Substitutions in a nanobody against a DUF3024 domain-containing protein

The target is a DUF3024 domain-containing protein from Intrasporangiaceae.

Target sequence: MGGRSVTVCETRAPWNGEGSWTHQPIAQLRYQPDEGRWTLHWADRNSRWHEYHEGGIFTGSAAELLAELEEDPTSIFWG

Starting nanobody, numbered sequentially along the chain: QVQLQESGGGLVQAGGSLRLSCAASGSTDHIIAMGWYRQAPGKLRELVAAIYKYGRIRYADSVKGRFTISRDNAKNTVYLQMNSLKAEDTAVYYCNARDFYDNTLYIYWGQGTQVTVSS

Modelled complex:
Amino acid sequence: MGGRSVTVCETRAPWNGEGSWTHQPIAQLRYQPDEGRWTLHWADRNSRWHEYHEGGIFTGSAAELLAELEEDPTSIFWG
Amino acid sequence: QVQLQESGGGLVQAGGSLRLSCAASGSTDHIIAMGWYRQAPGKLRELVAAIYKYGRIRYADSVKGRFTISRDNAKNTVYLQMNSLKAEDTAVYYCNARDFYDNTLYIYWGQGTQVTVSS
Repeated sequence: MGGRSVTVCETRAPWNGEGSWTHQPIAQLRYQPDEGRWTLHWADRNSRWHEYHEGGIFTGSAAELLAELEEDPTSIFWG
Repeated sequence: QVQLQESGGGLVQAGGSLRLSCAASGSTDHIIAMGWYRQAPGKLRELVAAIYKYGRIRYADSVKGRFTISRDNAKNTVYLQMNSLKAEDTAVYYCNARDFYDNTLYIYWGQGTQVTVSS
């Protein structure tokens, strides 16, 4: 895949103030050069990526997909 | 890393007003958006309002005309003015920051502040 991607991570402070911050990948936008548009992906609990098709907007510009993620109409990202 | 501190929640009568504040501290130079989500008991977390670095603002349909989001760029602080409050607005309100660099969008959440609207 020689294309561009944007990874979305949920970030959590260390429990009790000690240790390292955690970065949990929850979504990824992937550019599809053959089609000139982006696709949105979600991570299951085993860290495997799956393409998002469940919402009304599931491919398009990066901005459209980030707005879809922000709204999360299917609750798959923020639950 | 970005730390978020909410304040301004509380108990208020229906028809009343509250102003929430969220101050961002730490490594704040790459924040591209801040906003508010809320979660009522037994419900899913939902977007309330967001304000972007270059001035774009979004509101949930349920709060348009009643809530106003604003930002003090010098203080990295966002405010949510909540007017004409209804019982349905009762929820924990979470501040959210979106920090973008190196092709990664980092999402930070505050601890939440309770807003309770009584009849």

All structures and changes in binding described here were computed, not measured.

Round 1. Carrying Y106D, the binder was predicted to attach less firmly. Y106, in CDR3, had rested against the target's C9 and H23, and the variant could not be placed reliably. A short, charged aspartate is probably a poor cover for that strand surface. The starting design was kept.

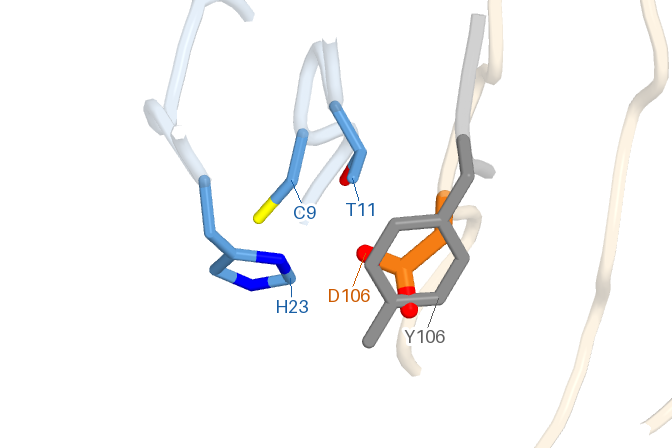
Y106D beside target C9, T11 and H23, with the old side chain gray, the new one orange and target residues blue. Dashes in these pictures mark polar contacts in a single prediction; the text counts only contacts that most of the models share.

Round 2. Introduced together into CDR3, L105I and I107V were a predicted improvement for binding. Both positions kept their backbone hydrogen bonds along the target's T7 to T11 strand. L105 had leaned on target V8, whereas I105 also reached V6 and L66. The smaller V107 gave up packing against V8 and C9 but still met W78. Beta-branched side chains suit strand pairing, which may have helped, though this round could not divide the credit. Both were carried forward.

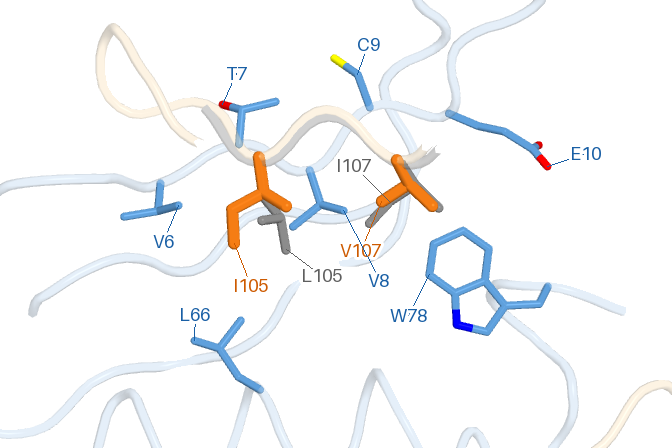
L105I and I107V with target V6 through E10, L66 and W78.

Round 3. After Y108M, the predicted affinity was about the same as for the best design so far. Y108 in CDR3 had touched target T11 and W21, and methionine held on to T11 alone. The ring's contact with W21 therefore seemed dispensable. Y108 stayed.

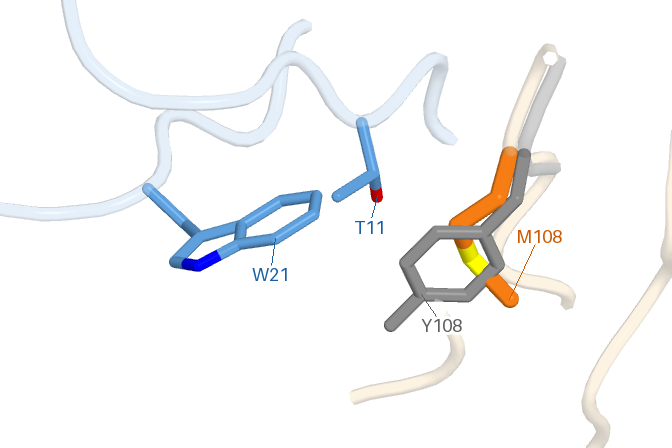
Y108M near target T11 and W21.

Round 4. With Y108P, the binder was expected to hold the target far less firmly. No trustworthy arrangement of the complex emerged, so the fate of the T11 and W21 contacts was unknown. Proline lacks an amide hydrogen and restricts the backbone, so it plausibly distorted the pairing next door at binder V107. It was dropped.

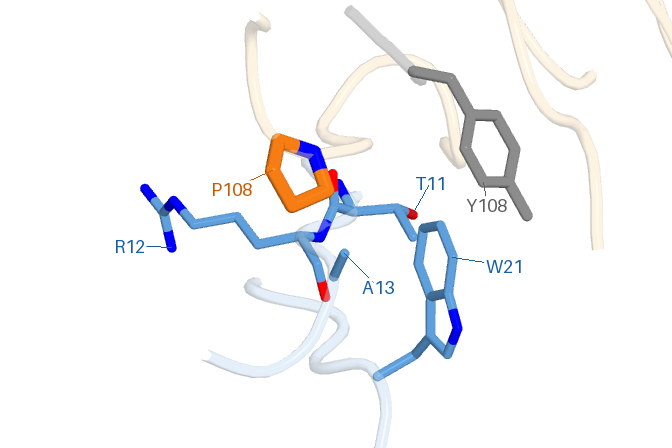
Y108P laid onto the earlier design's pose, with target T11, R12, A13 and W21.

Round 5. Y106L was a roughly neutral change for predicted binding. The tyrosine by now touched only target H23, while leucine met C9, T11 and H23. Binder T104, however, lost its packing against target T7 and C9. Set beside aspartate, this suggested that position 106 needed some nonpolar bulk but not necessarily a ring. Y106 was retained.

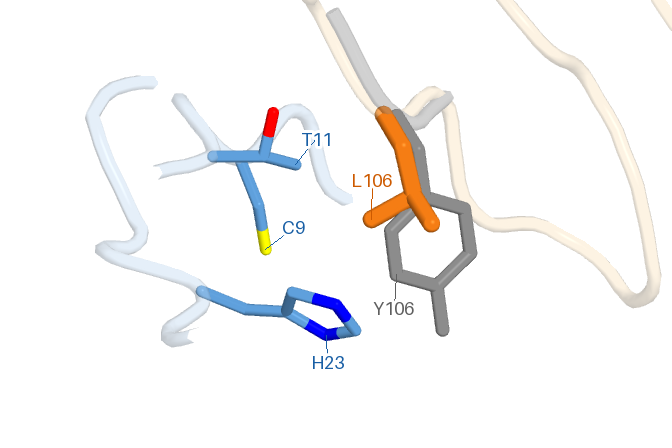
Y106L against target C9, T11 and H23.

Round 6. After T104N and Y108L, both in CDR3, the computed affinity was lower. T104 had lain against target T7 and C9, and Y108 against T11 and W21, but the variant's placement was too uncertain to read new contacts. Asparagine favors strands less than threonine does, although either substitution could have been responsible. Neither was kept.

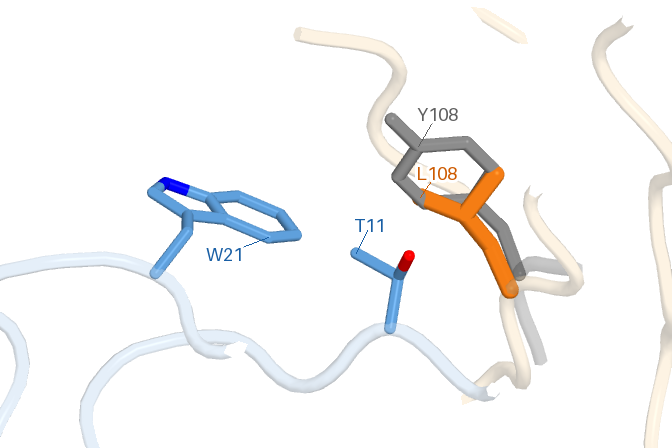
Y108L with target T11 and W21.

Round 7. Carrying R58H in CDR2, the binder was modelled as attaching about equally firmly. Arginine had formed salt bridges to the target's helical E70 and E71, and had touched A67 and hydrogen-bonded to its backbone. Histidine offered just a hydrogen bond to E71, while binder Y52 settled against E70. The salt bridges apparently added little net benefit, as is common near solvent. R58 remained.

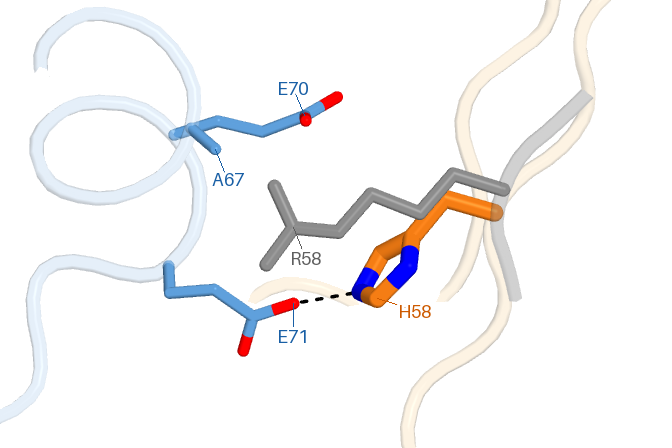
R58H beside target A67, E70 and E71.

Round 8. Together, N103F and I105V in CDR3 were a predicted setback. N103 had paired through its backbone with target T7, and I105 had covered V6, V8 and L66. The variant had no dependable docking position. Valine's shorter reach or phenylalanine's bulk might have been the cause, and both were discarded.

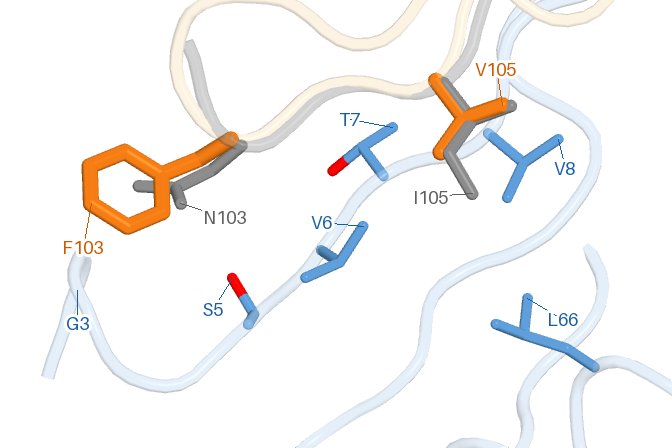
N103F and I105V near target S5 through V8 and L66.

Round 9. After I105F and V107T, the affinity was predicted to be far lower. These positions had paired with the target strand while facing V6, V8, L66 and W78, and the new complex could not be modelled with confidence. A rigid ring may have crowded that hydrophobic patch, or a hydroxyl may have been unwelcome in it. The best design so far was unchanged.

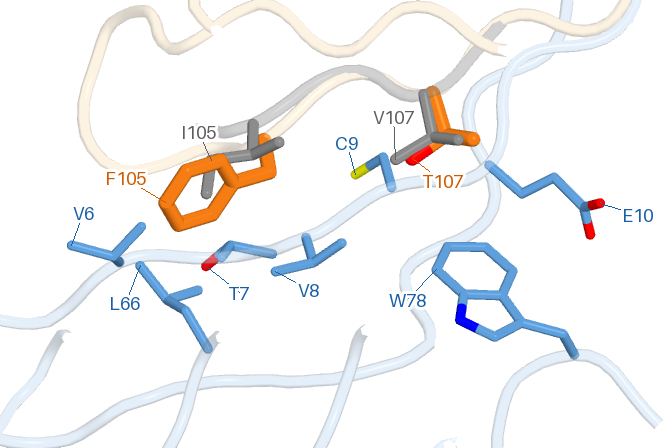
I105F and V107T laid onto the earlier design's pose, with target V6 through E10, L66 and W78.

Round 10. With R98Y in CDR3, the binder was expected to attach more firmly. Arginine had lain against target E70 and formed a salt bridge with it. Tyrosine gave up the charge pairing but covered L66 as well as E70. Burying that nonpolar helix surface seemingly outweighed the lost bridge, along with a lost hydrogen bond from binder W109 to target E10. R98Y was carried forward.

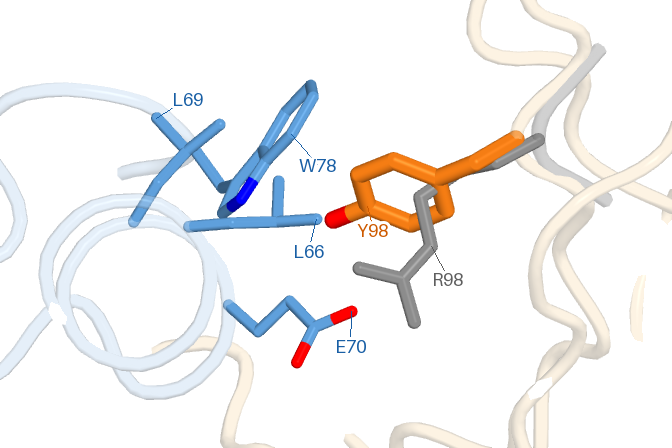
R98Y among target L66, L69, E70 and W78.

Round 11. Introduced as a pair, K53L and I105L were a setback for computed binding. Position 53, in CDR2, made no lasting contact with the target as either residue. L105 kept the backbone pairing and the contact with target V8 but lost V6. That loss was the more visible explanation, though an indirect effect of K53L could not be excluded. Neither was adopted.

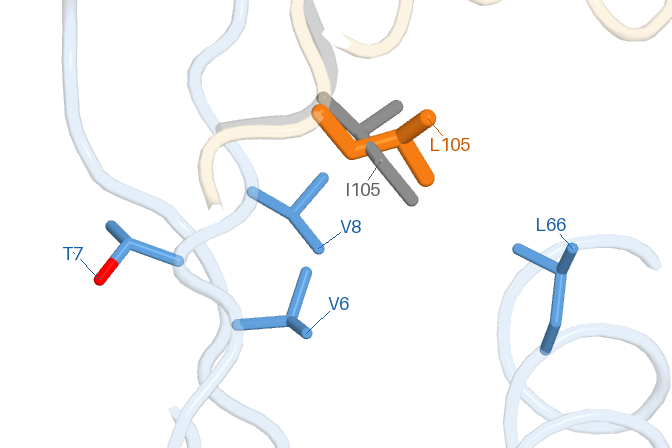
I105L with target V6, T7, V8 and L66.

Round 12. After N103F and V107P, the predicted affinity was lower. The binder docked differently: position 103 paired with target C9 instead of T7, and its new ring sat against V6, V8 and L66. P107 only grazed T11, losing valine's backbone bonds to C9 and T11 and its contact with W78. Proline cannot donate a backbone hydrogen bond, so the strand may have slipped as the phenylalanine took over the hydrophobic patch. Both were set aside.

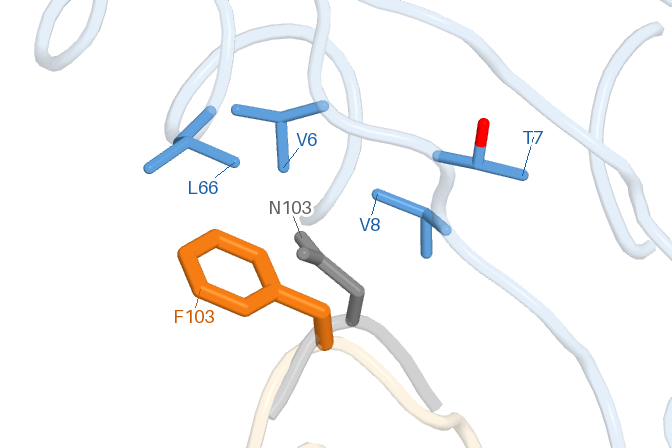
N103F with the old binder laid onto the new pose, beside target V6, T7, V8 and L66.

Round 13. Carrying Y52E in CDR2, the binder was predicted to attach more firmly. Tyrosine had hydrogen-bonded to target E70, and glutamate instead put a like charge close to it, which would normally repel. Elsewhere, binder Y98 gained contact with target W78, and binder Y37 lost its packing against E70. The contacts did not clearly explain the gain. Y52E joined the best design so far.

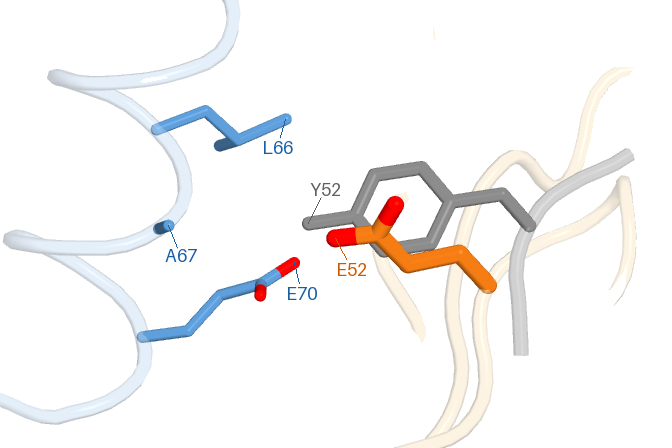
Y52E near target L66, A67 and E70.

Round 14. N103Y with V107S was a large setback for predicted binding. Both positions kept their backbone bonds, and serine still touched target W78. However, the binder's framework residues Y37 and W109 lost their packing against target W78 and E10, respectively. A small polar serine may have left this region underfilled, but N103Y was not tested alone. The pair was dropped.

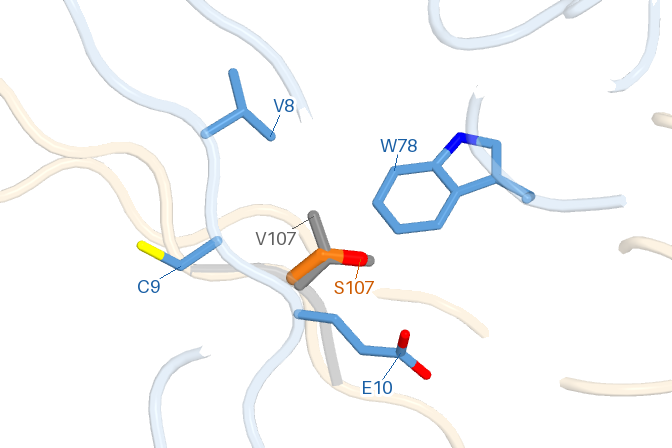
V107S with target V8, C9, E10 and W78.

Round 15. After I105L alone, the computed affinity was lower. Leucine again preserved the backbone bonds to target T7 and C9 and the contact with V8, while missing V6. A salt bridge gained between binder R58 and target E71 did not make up for it. Since the residues are isomers, this pointed to side-chain shape, and suggested that L105I had contributed in round 2. I105 stayed.

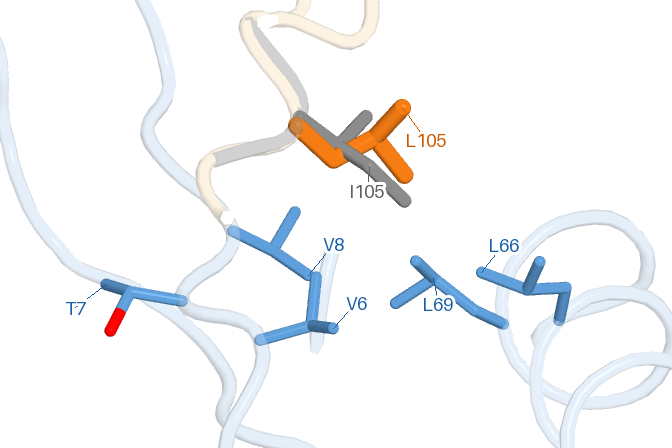
I105L beside target V6, T7, V8, L66 and L69.

Round 16. With A50S and Y54D in CDR2, the binder was expected to hold on more firmly. A50 had made no persistent contact, whereas the serine hydroxyl hydrogen-bonded to target E70. Position 54 had no stable contact before or after. A small donor for the carboxylate was the likelier explanation, though the substitutions were never separated. Both were carried forward.

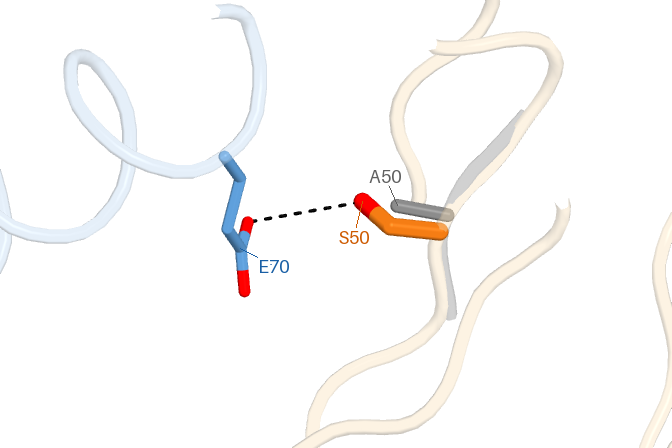
A50S next to target E70.

Round 17. Introduced together, Y98K and I105L were a predicted setback. Y98 had spanned target L66, E70 and W78 and hydrogen-bonded to W78, while lysine offered only a salt bridge to E70. L105 once more lost target V6. Because I105L had already been unfavorable alone, the lysine's share was uncertain, but its salt bridge did not rescue the pair. Neither was kept.

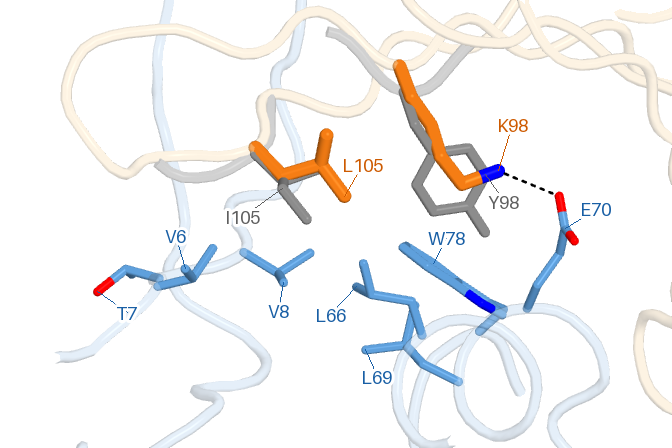
Y98K and I105L with target V6, V8, L66, E70 and W78.

Round 18. After V107F, the modelled affinity was far lower. Phenylalanine retained the backbone bonds to target C9 and T11 and still touched W78, but binder Y98 lost its packing and hydrogen bond with that tryptophan. The larger ring probably crowded a space that valine had shared comfortably with Y98. V107 was retained.

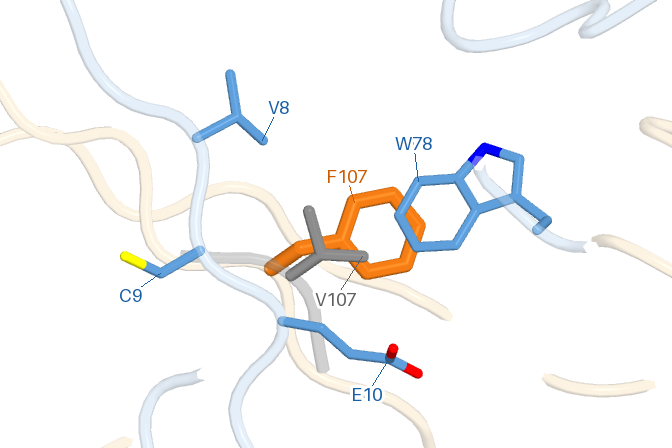
V107F against target V8, C9, E10 and W78.

Round 19. Carrying S50R and I105V, the binder was predicted to attach far less firmly. Arginine replaced serine's hydrogen bond to target E70 with a salt bridge and side-chain contact, and valine kept V8 but fell short of V6. Binder Y98 also lost its hydrogen bond to target W78. Crowding at position 50, a gap at 105, or both may have been responsible. The pair was discarded.

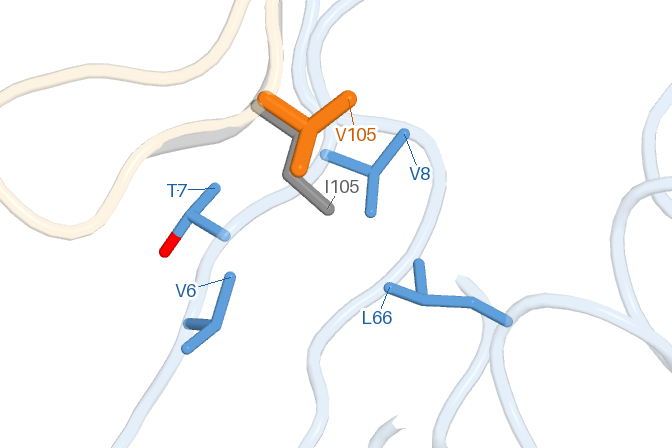
I105V with target V6, T7, V8 and L66.

The best design overall came from round 16. It carried A50S, Y52E, Y54D, R98Y, L105I and I107V, had a confidently modelled interface, and was predicted to bind far better than the starting nanobody.

Final sequence: QVQLQESGGGLVQAGGSLRLSCAASGSTDHIIAMGWYRQAPGKLRELVASIEKDGRIRYADSVKGRFTISRDNAKNTVYLQMNSLKAEDTAVYYCNAYDFYDNTIYVYWGQGTQVTVSS

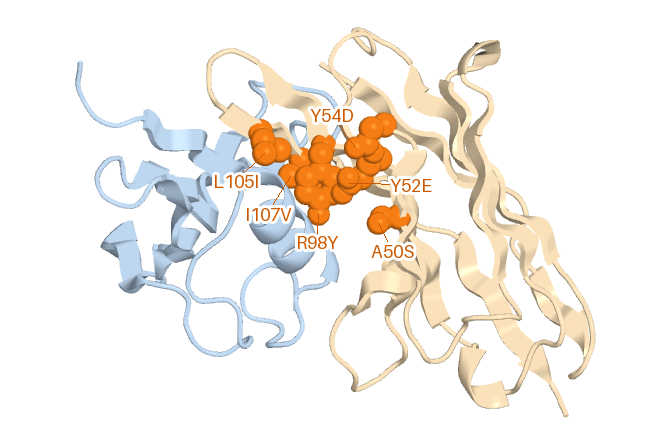
The final complex, with the target pale blue, the binder pale orange and side chains that differ from the start as orange spheres.

For this target, the predictions favored a CDR3 that paired with the T7 to T11 strand through the backbones of binder positions 103, 105 and 107. The preferred side chains were closely fitted: isoleucine at 105 to reach target V6 and V8, a compact aliphatic such as valine at 107 beside target W78, and tyrosine at 98 to span target L66, E70 and W78. Framework residues Y37 and W109 completed the packing around that tryptophan. Binder positions 106 and 108 were more forgiving, accepting leucine and methionine, respectively, in place of tyrosine.

Near target E70, the predictions favored serine at binder position 50, introduced along with D54, and glutamate at 52 for unclear reasons. Adding positive charge to match the acidic helix showed no advantage. The predictions argued against proline in or beside the paired strand, aspartate at 106, leucine at 105 and a bulky ring at 107. Polar residues at 107, valine or phenylalanine at 105, and aromatics at 103 also fared poorly, though only in combination with other substitutions.